# Shaping a nanobody against a GST N-terminal domain-containing protein

Our target is a GST N-terminal domain-containing protein from Pseudomonadota.

Target sequence: MKLYELVGKDKTQGFSPYVWRSRMALAHKGLDVEMVPLIFTELSELKDIDAKTVPVLDHDGTIITDSWDIACYLEENFPDRPSLFGGEAGKSYTIFFNYTSFTHLLMPLFQTLVYDIFEVLDQRDRDYFRSSREARLGKSLEEAHDHQDQSLKVFQKQLWPYNSLLKSQEFFHGSHPAYVDYIMYGLFQWAKGVSALQVISPDEPLYMWRARMDDLFDGLGKVIRAK

Starting nanobody, numbered sequentially rather than by an antibody scheme: EVQLVESGGGLVQPGRSLTLSCAASGFTVSNQLMGWYRQAPGKQRELVAAILGDETNSADSVKGRFTISRDNAKNSIYLQMNSLRPEDTALYYCAIFEGSPDLGSLFYFREYWGQGTQVTVSS

Predicted complex (target, then binder):
């Protein structure tokens, strides 16, 4: 199996939160995978396999091009391995979590991290990234960076429901991790991979949850080095 | 094949107005991140205005003077430029940034650029 990922100038440090969802899902199923690193401007090479962006799973010529579809593919094709969803109700919960975490967490975190992401990019990606993300933000990357502390406070304020849930259970799925935890973990792997910011504090339940996630699968998440 | 064609540039006097158009083919402009950029000789290309859904933004240097709009029926975007100044002289480009299907991903945009239209503001 091959999993295509997004990297910056350090090709050992894949930072995409969506790729990290799939990387953890593959490990959850006990599946070995070869990581194939691409920078943003190399994503055009995916057209040769009818794909546009990462993550892309190549399972012996079968191409799956969406992080959610990859998770569903793994659940359907490896039913004898640990479940990613825990049945129909668990899958519905995961879908709801995916949409709410996008609006409440991922968007504010993007504004917080956008300059730090720019700084870890390969030089070939920098003009592309600046043009597209400044259009998305309606401001320069430098202006976003100047307000980073304020954006971080907005992100941290949104953590309350997630911290509240973790007061009563070890993982978002319950007593053990599942795909819903990998959705959330991808956000923190993204922050860790591009920024030195401490986005959660040691006195929040999320801090201990992240430590538990870091220990999964022989420390797979620890391949991302803190900035 | 995606193509973007800018039009409406030309030579104008200071204080006058122009409307730039960008017609897209091979791509539907609705709900896409799109923008106008400009590059003056010897300078870096800079954002002028952007649109996503109903939200618009303009660079500080043109705020109050330039307005971006979209017409989904004509598959086009526009830049209304009022109160033109000599420092607005540049090659103007439109761009579309197609997002990932993975919930409109913020991490990959396939970019498409036009060839540009020249605006020259001179007395």

Every structure and every effect on binding here is computed, not measured.

## CDR2 and the far end of CDR3

Our first mutant changes L to E at position 52, in CDR2, and F to G at position 109, in CDR3. Under these changes, the interface is predicted to become stronger, so this is our baseline, the design to beat.

Binder L52 only rests against target R136, whereas E52 forms a salt bridge with it. G109 gives up the ring's packing on target Y128, S132 and R133, keeps a backbone hydrogen bond to Y128, and adds one to the backbone of target K52. Either change could be helping.

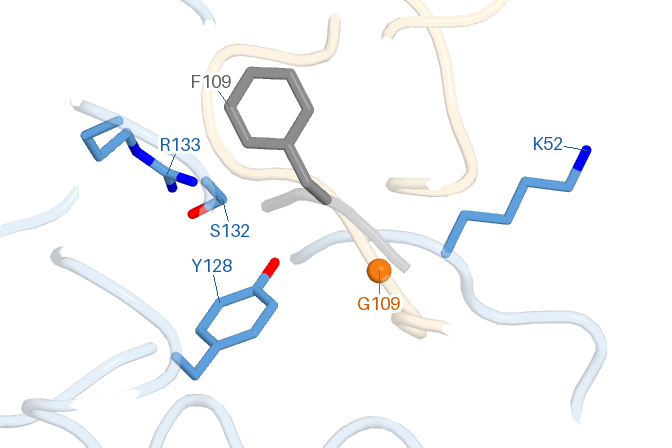
F to G at position 109 beside target K52, Y128, S132 and R133, with the old side chain gray, the new residue orange and target residues blue. Dashes in these pictures mark polar contacts in a single prediction; the text follows the consensus of the predictions, so the two can differ.

Within CDR3, changing L to E at position 103 and Y to P at position 108 greatly decreases predicted affinity. L103 had packed against target N98 and Y99, while Y108 only grazed the target. The mutant cannot be placed reliably, so we can only suspect a buried charge or a backbone constrained by proline.

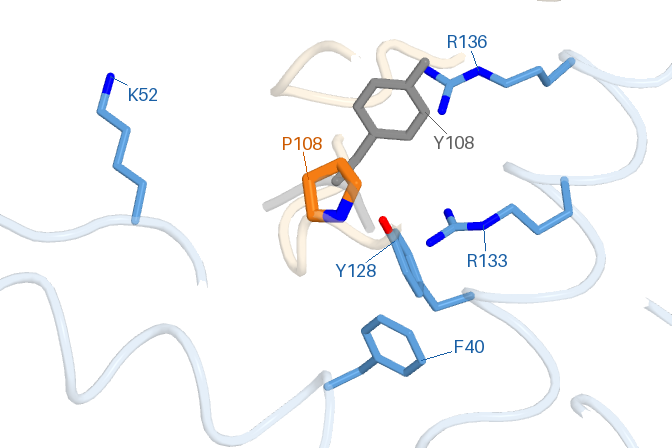
Y to P at position 108, near target F40, K52, Y128 and R133.

F to L at position 107 with G to A at position 109, compared with the baseline, produces much looser predicted binding. Again, no dependable structure emerges. Leucine may fit poorly where the ring lay against target L6, P17, F40 and W190, or alanine may disturb the backbone hydrogen bonds of G109.

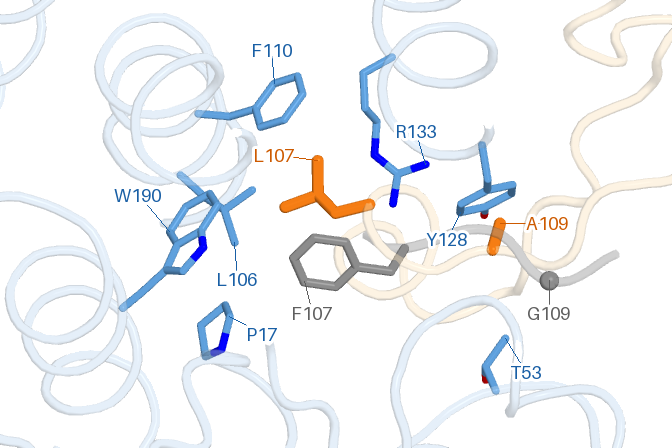
F to L at position 107 and G to A at position 109, with target residues including P17, Y128 and W190.

Now a single change, Y to V at position 108: it strengthens modelled binding and joins the baseline. Where tyrosine only brushed the surface, valine packs against target S132 and R133, and its backbone hydrogen-bonds to target Y128. Next door, binder F107 trades target W190 for L43 and T53. The compact side chain probably lets the loop sit more snugly.

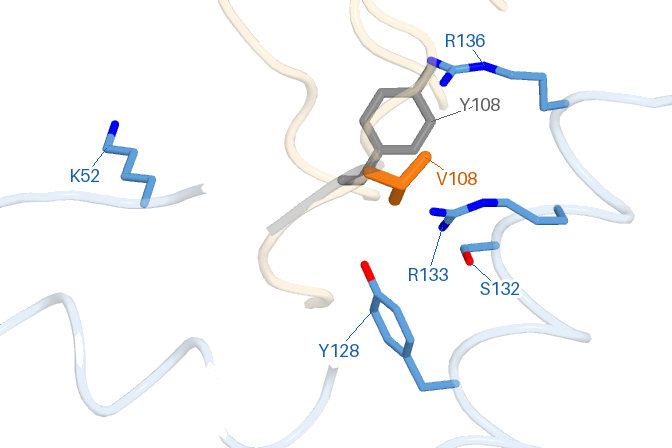
Y to V at position 108, beside target Y128, S132 and R133.

What about going back, G to F at position 109? Honestly, in the prediction this looks like a step backward. The ring finds target L43, S44, A51 and K52, but binder F107 loses target L43 and T53, and binder V108 loses target R133. The added bulk seems to compete with its neighbours, and glycine stays.

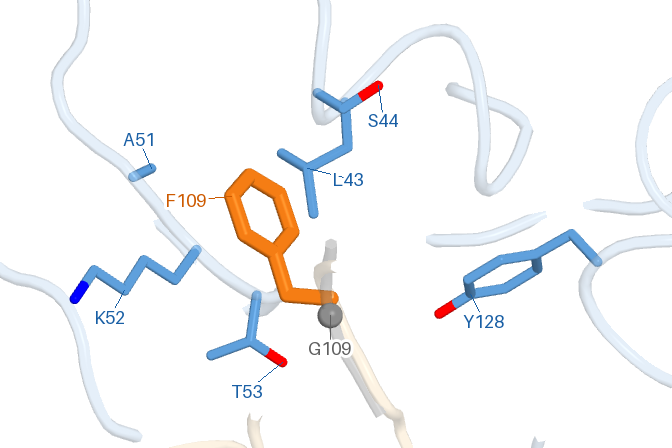
G to F at position 109, among target L43, S44, A51 and K52.

## CDR3 across the hydrophobic patch and charged sites

Under L to I at position 106, the predicted interface becomes neither stronger nor weaker, and the baseline holds. The binder's leucine lies against target F102, L106 and F110, with a backbone hydrogen bond to target R136. Isoleucine meets target L6 and Y18 instead, apparently an even trade of hydrophobic surfaces.

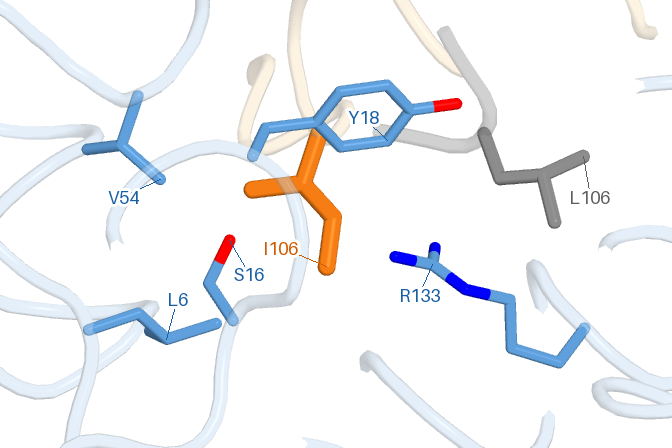
L to I at position 106 near target L6 and Y18, with the old binder laid onto the new pose.

Changing D to S at position 102 does not appreciably alter the binder's expected affinity. Aspartate sits close to another negative charge, target D66, and serine turns that encounter into a hydrogen bond. But binder L106 loses target F110, and binder F107 loses target F40 and L43, which may cancel the benefit. The baseline is unchanged.

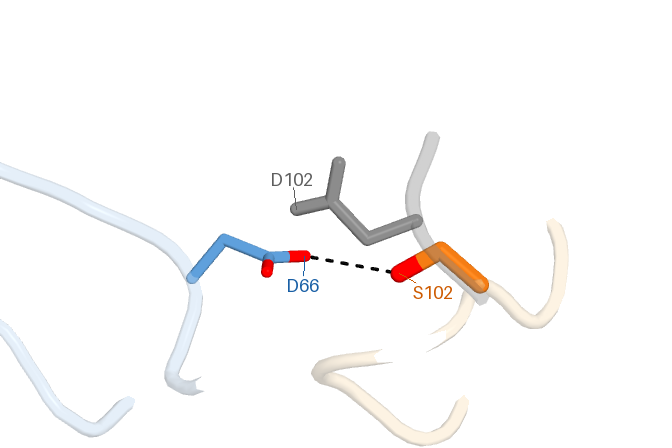
D to S at position 102, beside target D66.

E to M at position 111, late in CDR3, produces predicted binding about equivalent to the baseline's, and is not kept. Both side chains lean on target Y128, suggesting that charge matters little here. The pose shifts, with binder L103 taking over contact with target F110 from binder L106.

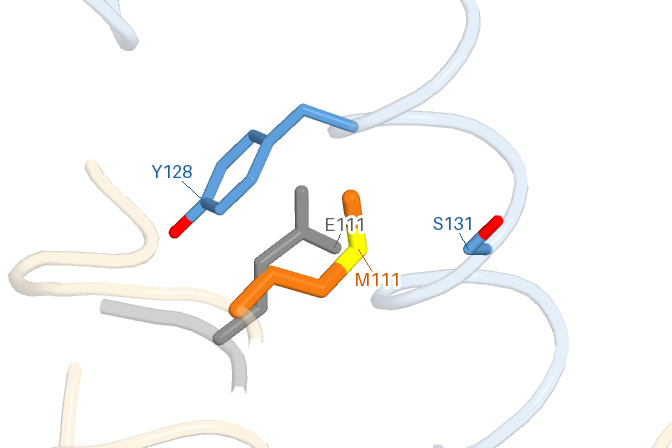
E to M at position 111, near target Y128 and S131.

Next, an added charge, G to D at position 109: it weakens computed binding. That may surprise you, because aspartate forms salt bridges with target R133 and R136 and a hydrogen bond to target S132. However, the binder shifts, its E98 loses the salt bridge to target K52, and packing on target F110 and F40 is lost. Those costs seem to outweigh the gains, so we keep glycine.

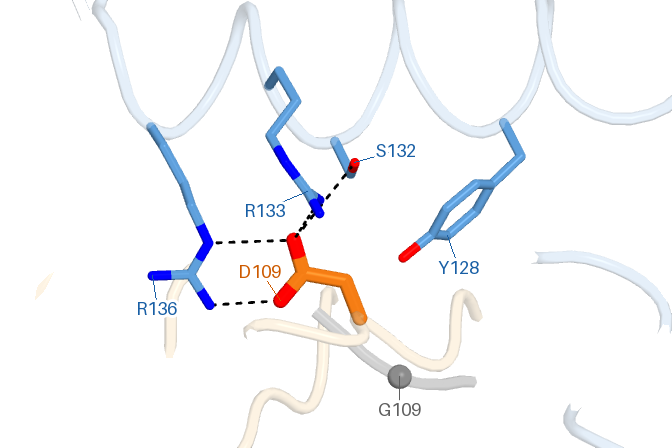
G to D at position 109, with target Y128, S132, R133 and R136.

Take L to F at position 106. Frankly, this mutant looks like an improvement in the model, and it becomes the baseline. The ring gives up leucine's backbone hydrogen bond but retains target F102, L106 and F110, and also packs against target Y18, M107 and R136. It plausibly fills this hydrophobic region better than leucine or isoleucine. Meanwhile, the backbones of binder L103 and G104 gain hydrogen bonds to target R21 and S67, respectively.

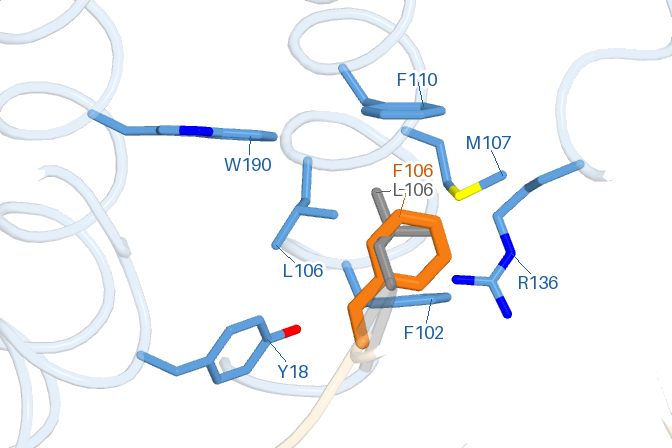
L to F at position 106, among target Y18, F102, L106, M107, F110 and R136.

Under S to G at position 100 and F to I at position 106, the interface is expected to become much weaker, and neither is kept. Position 100 makes little contact either way. Isoleucine gains backbone hydrogen bonds to target R133 and R136 but loses target Y18 and F102, while binder L103 loses its bonds to target R21 and N98. The missing ring, a floppier loop, or both could be responsible.

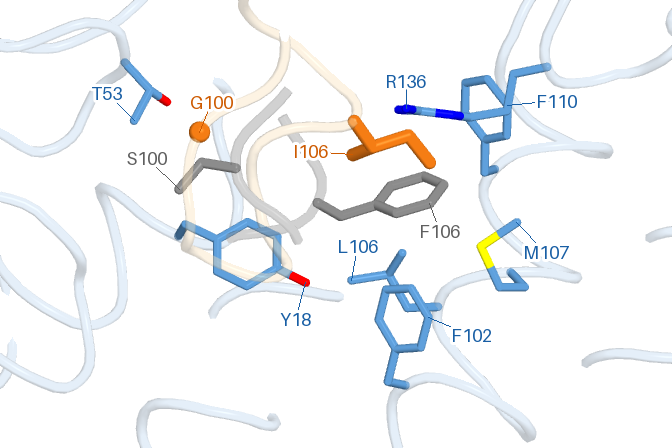
S to G at position 100 and F to I at position 106, with target residues including Y18, T53, F102 and F110.

## CDR1 and the middle of CDR3

Within the binder, changing N to G at position 31, in CDR1, and D to S at position 102 increases predicted affinity, and both enter the baseline. Serine again replaces the like-charge encounter with target D66 by a hydrogen bond, this time with no packing lost. Position 31 has no stable contact before or after, so contacts cannot explain any part it plays. Serine alone was neutral on an earlier baseline, and we cannot assign the credit.

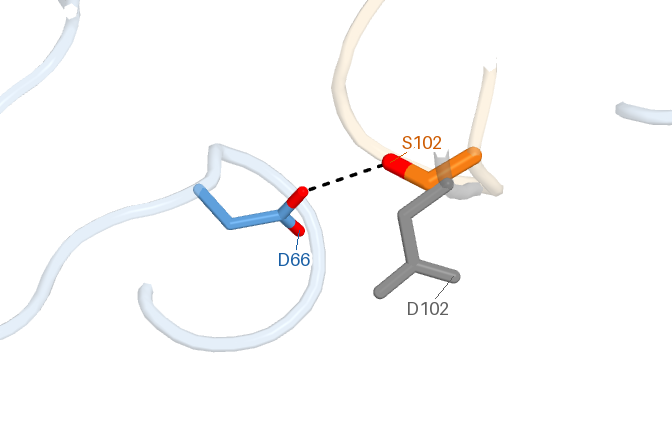
D to S at position 102, next to target D66.

S to L at position 105, compared with that baseline, produces far looser modelled binding and is dropped. Serine only skims target Y18, T53 and D66. Leucine reaches target L106 and F110, the surface binder F106 was using. The pose shifts, and binder S102 and L103 lose their hydrogen bonds to target D66 and R21. The neighbouring hydrophobic side chains may be competing for one patch.

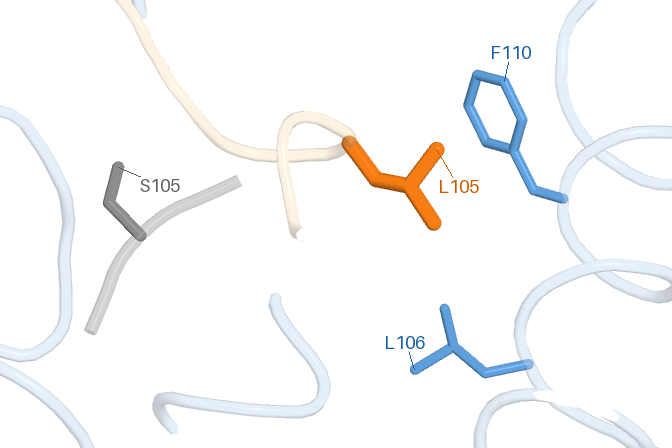
S to L at position 105 near target L106 and F110, with the old binder laid onto the new pose.

Now a polar pair, G to D at position 104 and V to N at position 108: it sharply weakens predicted binding, leaving the baseline in place. D104 keeps the backbone bonds to target S67 and gains a salt bridge with target R21, but brings negative charge beside target D66. N108 leaves target Y128, S132 and R133 for K52 and T53, and binder S102 loses its bond to D66. Repulsion, lost valine packing, or both may explain the result.

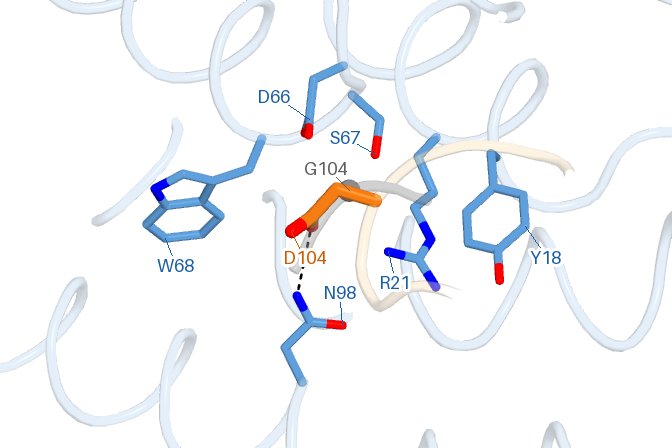
G to D at position 104, among target R21, D66, S67, W68 and N98.

## The whole interface

The best design carries N to G at position 31, L to E at 52, D to S at 102, L to F at 106, Y to V at 108 and F to G at 109. It is predicted to bind far better than the start, with moderate confidence in the modelled interface.

Final sequence: EVQLVESGGGLVQPGRSLTLSCAASGFTVSGQLMGWYRQAPGKQRELVAAIEGDETNSADSVKGRFTISRDNAKNSIYLQMNSLRPEDTALYYCAIFEGSPSLGSFFVGREYWGQGTQVTVSS

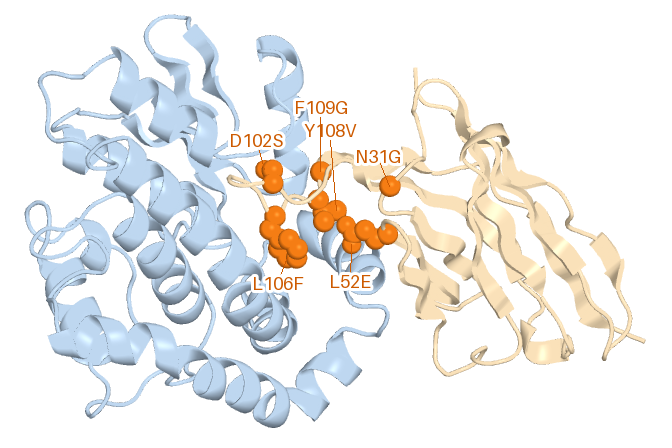
The final complex, with the target pale blue, the binder pale orange and side chains that differ from the start as orange spheres.

So what does this target want? The predictions favor an interface carried largely by CDR3: an aromatic ring at 106 on the hydrophobic patch around target F110, compact valine at 108 against target S132 and R133, and glycine at 109. The best design also keeps hydrophobic L103 and F107, small residues at 104 and 105, and backbone bonds to target R21, S67 and N98.

Among polar contacts, the favored design pairs binder E52 with target R136, binder E98 with target K52, and neutral S102 with target D66, although none is shown to help on its own. Binder L33, Y37, L47, A50, F97 and W113 add packing along the target helix from S131 to R136.

The predictions argue against bulk at 105 or 109 and aspartate at 109. Less certainly, because those changes came in pairs, they disfavor acids at 103 or 104 and proline or asparagine at 108. Above all, they caution against gaining an attractive contact at the expense of the rest of the loop.